# Reading a minibinder interface on a bacterial CheW-like domain

The surface in question belongs to a bacterial CheW-like domain-containing protein. It brings together short helical stretches, β-strands and their connecting loops, and it mixes nonpolar, aromatic and charged side chains. The binder is a helical miniprotein of 81 residues.

Target sequence: MDAHDQHVALCINNEGYPVSLELRKVYEILPDEEAGRLGQIRIVDESGEDYLYPQDFFEVISLPRKVGETTFRTSKAG

Starting binder sequence: LSLEEKAEIHLEFLIRLAEEEAKKKGISSERRRALRDLIQFFKNALWLVRKGKPIAEEAVRVSREALKEFAKKFGVKTPKL

A model of the two together, with the target as the first chain:
């Protein structure tokens, strides 16, 4: 049951962004409704800041809540 | 013109406008960040349209509104599209 799962973005395309995105790496998704209407997704990339990317650069996958927290906890200050 | 062609023309123009505004001296860090975000938004949309994703109708509508806001906010003369 995935009702409380966290969604993350698996990078499957880094065309034009070979430094900011690494293929097959998982990234945190931040909400952005306006971007979503135009097929885009807001990602915390390799720079540690959030940027907009085409949604189809990523496969959105669900992680169990416990795994999702562990995956991103070490990169946050607070 | 097809919806795709209209979207590409609108988005290419918006990208040029936003990049020119981002180059101006004296803009605040907040304004520069906002312009960079917009440029990313427009470039991503252009890429998606060129890849044949079904967003052209929405892209034309959003870009037309963005052109009006650019003209109003930055005093830039925009073509009718």
């Amino acid at each position: 049951m995935d009702a409380h799962d966290q969604h993350v973005a698996l990078c499957i395309n880094n065309e034009g962004y070979p430094v900011s995105l690494e293929l097959r790496k998982v990234y945190e998704i931040l909400p952005d409704e306006e971007a979503g209407r135009l097929g885009q997704i807001r990602i915390v990339d390799e720079s540690g800041e959030d940027y907009l990317y085409p949604q189809d650069f990523f496969e959105v996958i669900s992680l169990p809540r416990k795994v999702g927290e562990t995956t991103f906890r070490t990169s946050k200050a607070g | 013109l097809s919806l795709e062609e209209k979207a590409e023309i609108h988005l290419e123009f918006l990208i040029r406008l936003a990049e020119e505004e981002a180059k101006k001296k004296g803009i605040s860090s907040e304004r520069r960040r906002a312009l960079r975000d917009l440029i990313q938004f427009f470039k991503n949309a252009l890429w998606l349209v060129r890849k044949g994703k079904p967003i052209a109708e929405e892209a034309v509508r959003v870009s037309r509104e963005a052109l009006k806001e650019f003209a109003k906010k930055f005093g830039v003369k925009t073509p009718k599209l």

All structures and binding outcomes here are computer predictions, not measurements. Each mutant is compared with the baseline, the best design up to that point. The starting binder is the first baseline, and its placement on the target is too uncertain for any contacts to be assigned.

## The binder's second and third helices

N44D/L48R/E58F is evaluated for binding, and the prediction is unfavorable. It puts two charges on binder helix 2 and trades an acid for an aromatic ring on helix 3. The pose stays uncertain, so contacts cannot explain the decline.

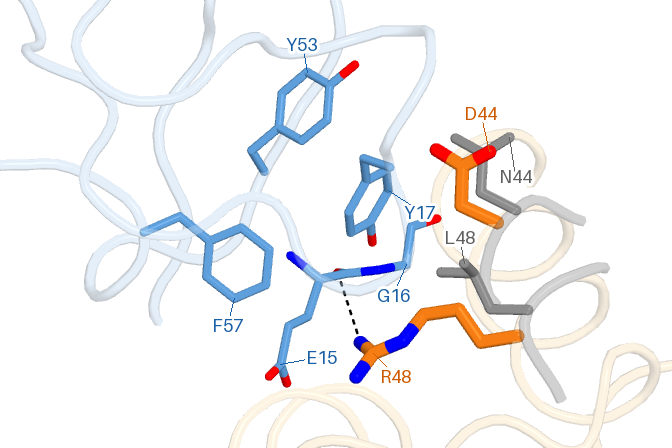
N44D and L48R with target Tyr17, Tyr53 and Phe57, the old binder laid onto the new pose (old side chains gray, new ones orange, target residues blue). In every panel, a dashed line is a polar contact in that particular model; the description keeps to bonds found in a majority of the models.

Mutant A45Y has lower predicted affinity than the baseline. A large aromatic side chain replaces a methyl group on helix 2, without giving the binder a definite place on the target.

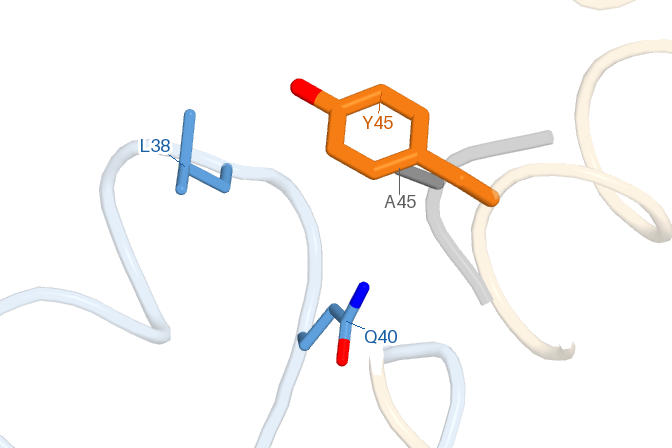
A45Y with target Leu38 and Gln40.

When introduced into this binder, N44L/A45M/E58D impairs predicted binding. Helix 2 becomes greasier and the acid on helix 3 shorter, but no dependable complex emerges.

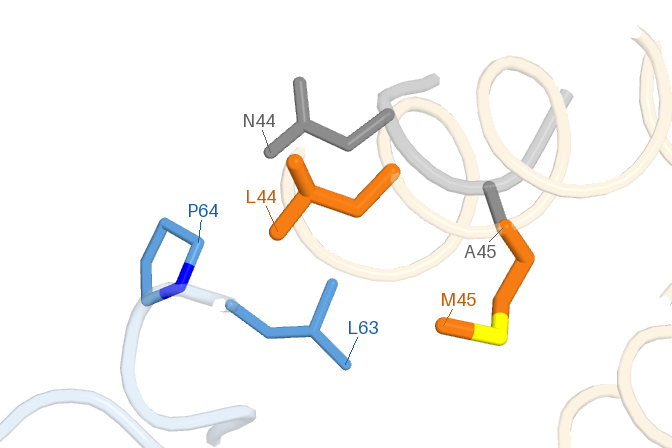
N44L and A45M with target Leu63 and Pro64, the old binder laid onto the new pose.

Against the target, A45G/E58Y/A59N is expected to make a worse binder. Glycine and asparagine both favor helices less than alanine does, which may contribute, though the placement is again unresolved.

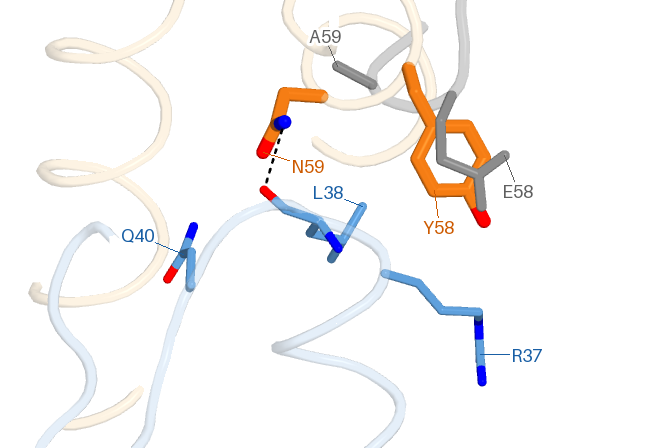
E58Y and A59N with target Arg37, Leu38 and Gln40.

D37S weakens computed affinity. It removes a negative charge from helix 2, but neither the aspartate nor the serine can be assigned a partner at this stage.

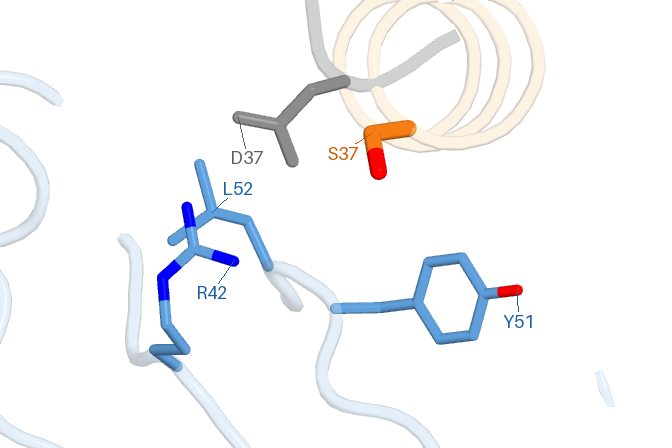
D37S with target Arg42, Tyr51 and Leu52.

The modelled outcome of R33G/D37N/Q40R is a less stable complex. Helix 2 loses two charged side chains and gains an arginine farther along, and the binder still has no reliable orientation.

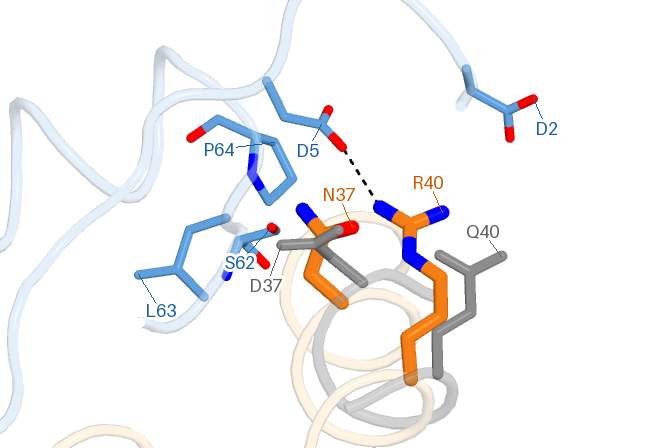
Q40R and D37N with target Asp2, Asp5 and Leu63, the old binder laid onto the new pose.

For D37W/Q40E/L48Y, the predicted effect on binding is unfavorable. Two aromatic rings and a relocated acid on helix 2 leave the docking unsettled.

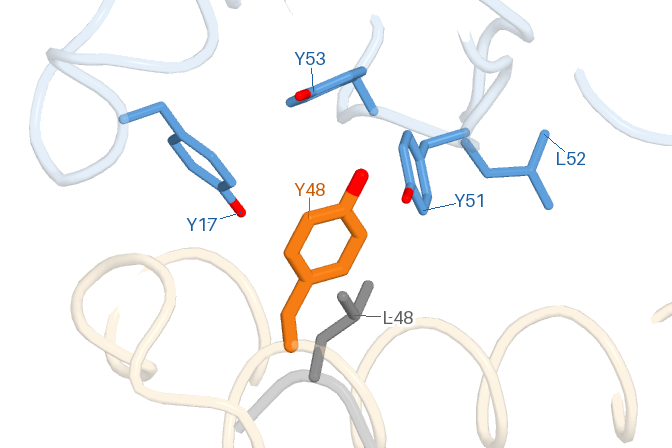
L48Y with target Tyr17, Tyr51 and Tyr53, the old binder laid onto the new pose.

Mutant R33G/Q40S/V62M also falls below the baseline in predicted affinity. It trims two long polar side chains on helix 2 and lengthens a nonpolar one on helix 3. There are no trustworthy contacts to interpret.

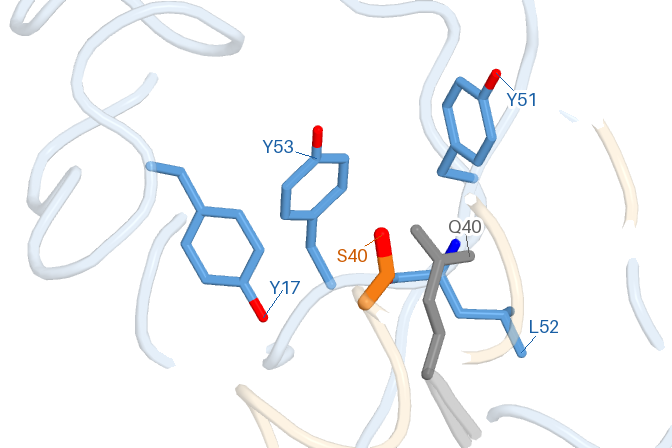
Q40S with target Tyr17, Tyr51 and Leu52.

Introducing A66K greatly improves predicted binding. The binder now takes a well-defined pose, in which its Lys66, on helix 3, lies against target Glu34 and forms a salt bridge with it. Lysine has both the reach and the positive charge that alanine lacks, and this pairing plausibly helps fix the binder on the target's helix. As the only change, it earns the credit, and the mutant becomes the baseline.

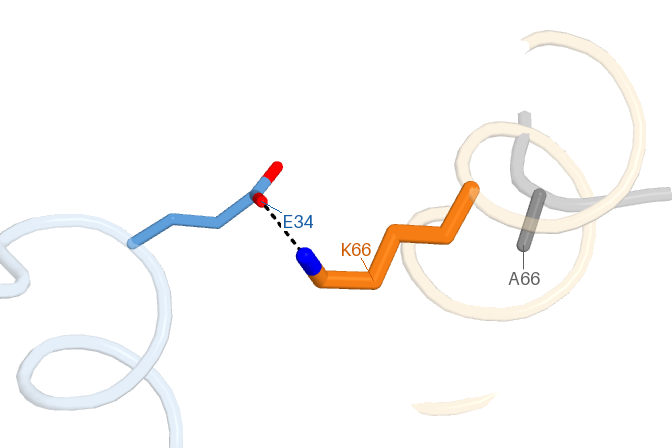
A66K with target Glu34, the old binder laid onto the new pose.

H10E/S29P/K43R makes for a better binder in the prediction. Position 10 is on helix 1 and the other two are on helix 2, and none keeps a steady contact with the target before or after. Proline often suits the start of a helix, so an indirect effect is possible, but the contacts do not explain the gain. All three changes are carried forward.

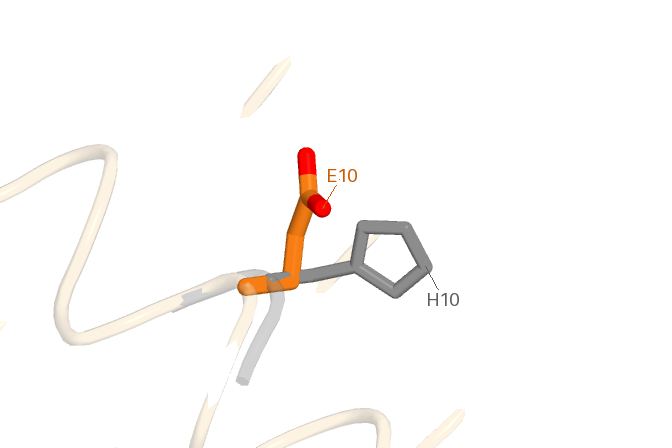
H10E, with no target residue close enough to be drawn.

## The target's helix and the neighboring strands

R33L/F41Y/L48R sharply weakens predicted affinity. In the baseline, binder Arg33 forms a salt bridge with target Asp50, and binder Leu48 rests on target Gly39. Binder Phe41 nestles among target Ala35, Leu38, Gln40 and Leu52, with a backbone hydrogen bond to that glutamine.

The mutant loses its defined pose. Leucine cannot keep the salt bridge, and the other two changes bring polar groups to packing sites, so any of the three could be responsible.

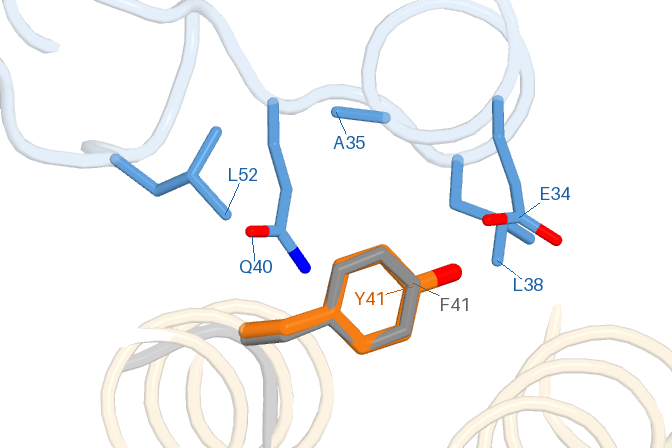
F41Y with target Ala35, Leu38, Gln40 and Leu52, the mutant laid onto the earlier design's pose.

The computed outcome of F41M/L48S/V62Y is a much less stable complex. Binder Met41 keeps the backbone hydrogen bond to target Gln40 but none of the ring's packing, and binder Ser48 loses touch with target Gly39. On helix 3, Val62 lies against target Glu34 and Leu38 in the baseline; its replacement, Tyr62, stays on Leu38 and hydrogen-bonds to Glu34. Binder Lys66 meanwhile stops packing against that glutamate. The new hydrogen bond seems a poor exchange for so much lost packing.

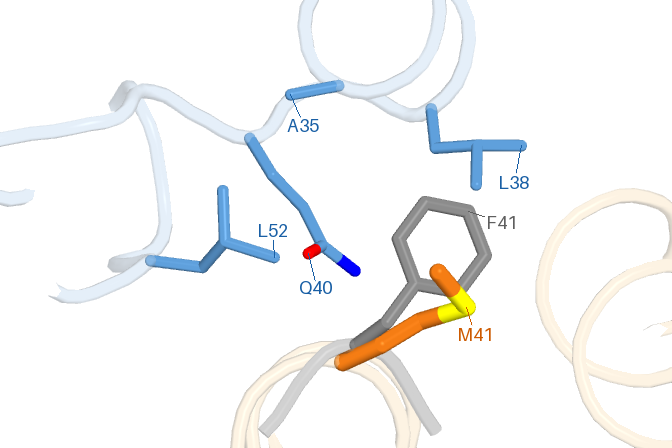
F41M with target Ala35, Leu38, Gln40 and Leu52.

Evaluated alone, A45L is predicted to be strongly unfavorable. Binder Ala45 only grazes target Gln40, whereas the leucine presses against target Leu38. An added nonpolar contact is therefore not always a gain. One inference is that there is little room here, and the larger side chain disturbs the fit around it.

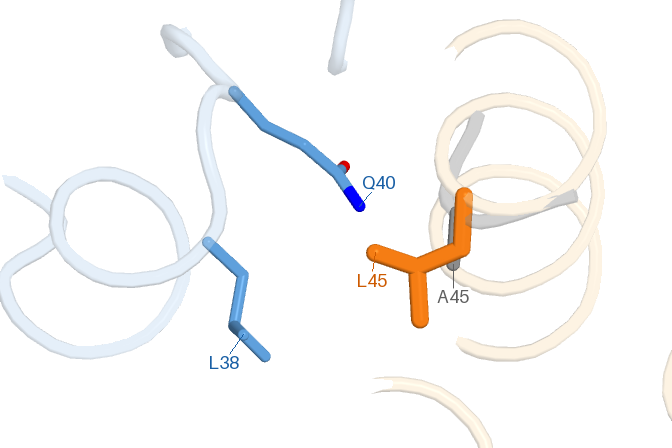
A45L with target Leu38 and Gln40.

Mutant A45R/L48V/V62N has far lower predicted affinity, and its placement becomes uncertain. Binder position 45, which brushes target Gln40 in the baseline, again receives a large side chain. The leucine over target Gly39 is shortened, and the valine against target Glu34 and Leu38 turns polar. Crowding and lost packing are both plausible, and cannot be separated here.

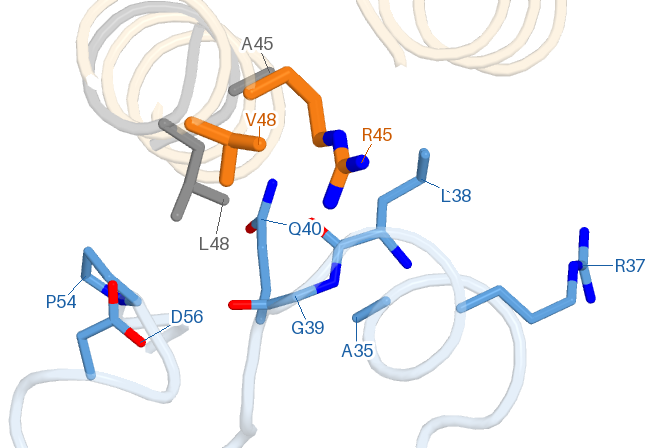
L48V and A45R with target Leu38, Gly39 and Gln40, the mutant laid onto the earlier design's pose.

When introduced by itself, F41N severely impairs modelled binding. No reliable pose survives the loss of the ring that sits among target Ala35, Leu38, Gln40 and Leu52. A small polar amide is probably unable to fill this largely nonpolar hollow between helix and strands.

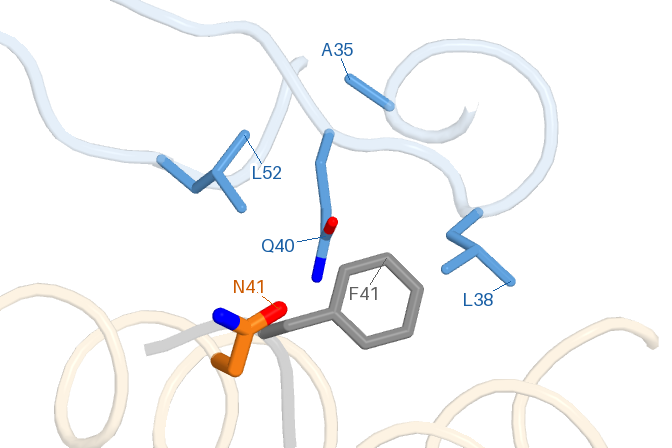
F41N with target Ala35, Leu38, Gln40 and Leu52.

## The binder's periphery and its second helix

Against the target, I27L/E57K/T78I is predicted to make a better binder. Positions 27 and 78 lie in binder loops and position 57 on helix 3, and none touches the target consistently in either design. The added positive charge might suit this acidic target, but the contacts offer no explanation and no single change can be credited. This mutant becomes the baseline.

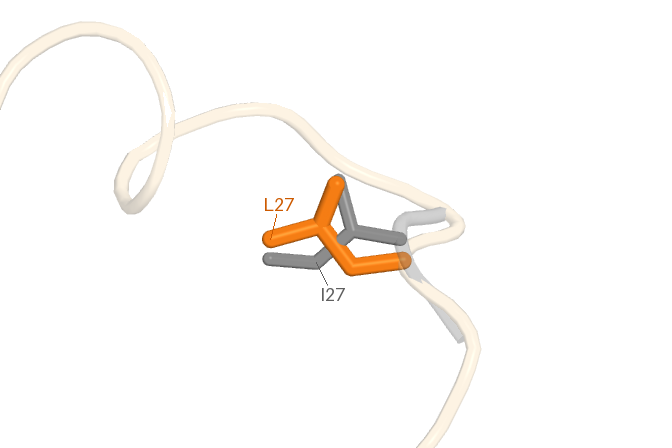
I27L, with no target residue near enough to be drawn.

R33D/R36M/F41M weakens expected affinity by a large margin. In the baseline, binder Arg33 pairs with target Asp50, despite lying near the like-charged target Arg42. Binder Arg36 forms a salt bridge with target Glu49, and both packs against and hydrogen-bonds to target Tyr51.

The mutant reverses one of these charges, removes the other and gives up the Phe41 ring, and the pose is no longer defined. Acids on the target's strand should prefer the arginines, though the change at position 41 may account for much of the loss.

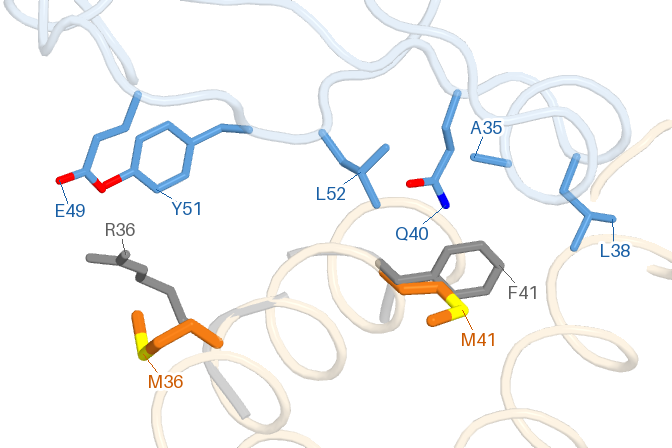
F41M and R36M with target Leu38, Glu49, Tyr51 and Leu52, the mutant laid onto the earlier design's pose.

The predicted outcome of F41Y alone is a strongly destabilized complex. The tyrosine keeps the packing on target Leu38, Gln40 and Leu52 and the backbone hydrogen bond, but loses the contact with target Ala35. Since only a hydroxyl is added, the hollow appears to be selective for both shape and nonpolar character.

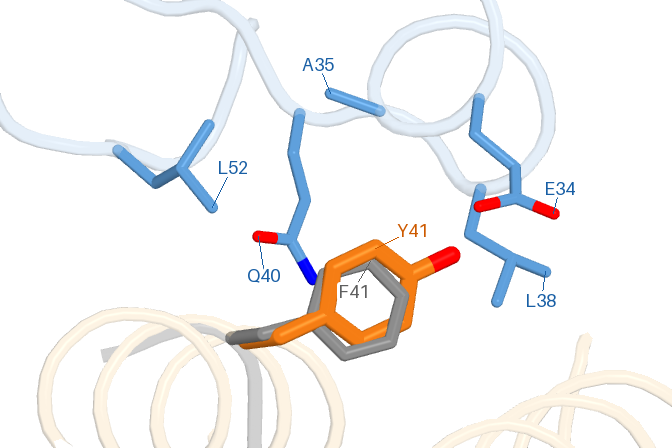
F41Y with target Glu34, Ala35, Leu38, Gln40 and Leu52.

For R36N/D37E/F41H, the prediction is strongly unfavorable, and the binder has no dependable placement. Asparagine lacks the charge and length that binder Arg36 uses on target Glu49 and Tyr51. Binder Asp37 forms a salt bridge with target Arg42, and glutamate keeps that charge but shifts it outward. Histidine offers the Phe41 hollow a smaller, more polar ring. The cost of each change is unresolved.

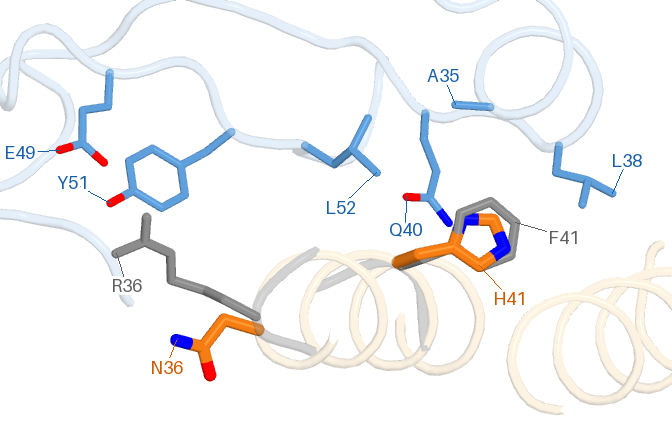
F41H and R36N with target Leu38, Glu49, Tyr51 and Leu52, the mutant laid onto the earlier design's pose.

## The complex as a whole

The best design carries H10E/I27L/S29P/K43R/E57K/A66K/T78I. It is predicted to bind far better than the starting binder, with a confidently modelled interface.

Its sequence: LSLEEKAEIELEFLIRLAEEEAKKKGLSPERRRALRDLIQFFRNALWLVRKGKPIAKEAVRVSREKLKEFAKKFGVKIPKL

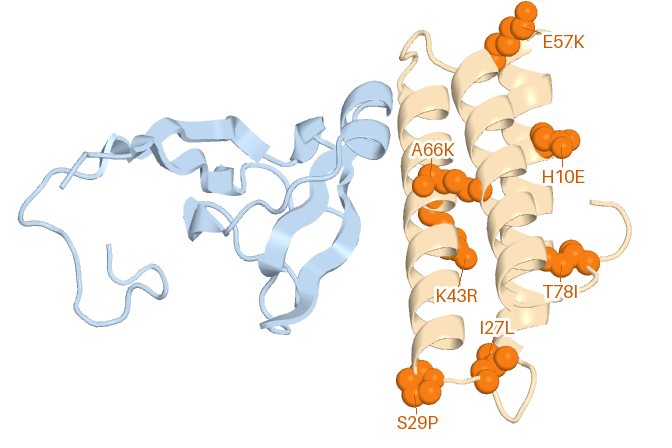
The whole final complex, with the target pale blue, the binder pale orange and the side chains that differ from the start as orange spheres.

The predictions favor phenylalanine at binder position 41, set among target Ala35, Leu38, Gln40 and Leu52, and lysine at position 66, facing target Glu34. Both preferences rest on single changes, as does the preference for alanine over leucine or tyrosine at position 45.

The favored design also matches the target's charges, with binder Arg33 on target Asp50, binder Arg36 on target Glu49, binder Asp37 on target Arg42 and binder Lys53 on target Asp56. Two binder amides, Gln40 and Asn44, hydrogen-bond to the backbone of target Leu52, and Asn44 also bonds to target Gln40. For packing, binder Trp47 covers target Pro54, Asp56 and Phe57, binder Leu48 covers target Gly39, and binder Glu58 and Val62 meet target Leu38. These roles are read mostly from the modelled structure, so they are less certain.

The predictions argue against polar or flexible substitutes for binder Phe41, even tyrosine, against bulk at position 45 and, more tentatively, against removing the charges that face the target's strands.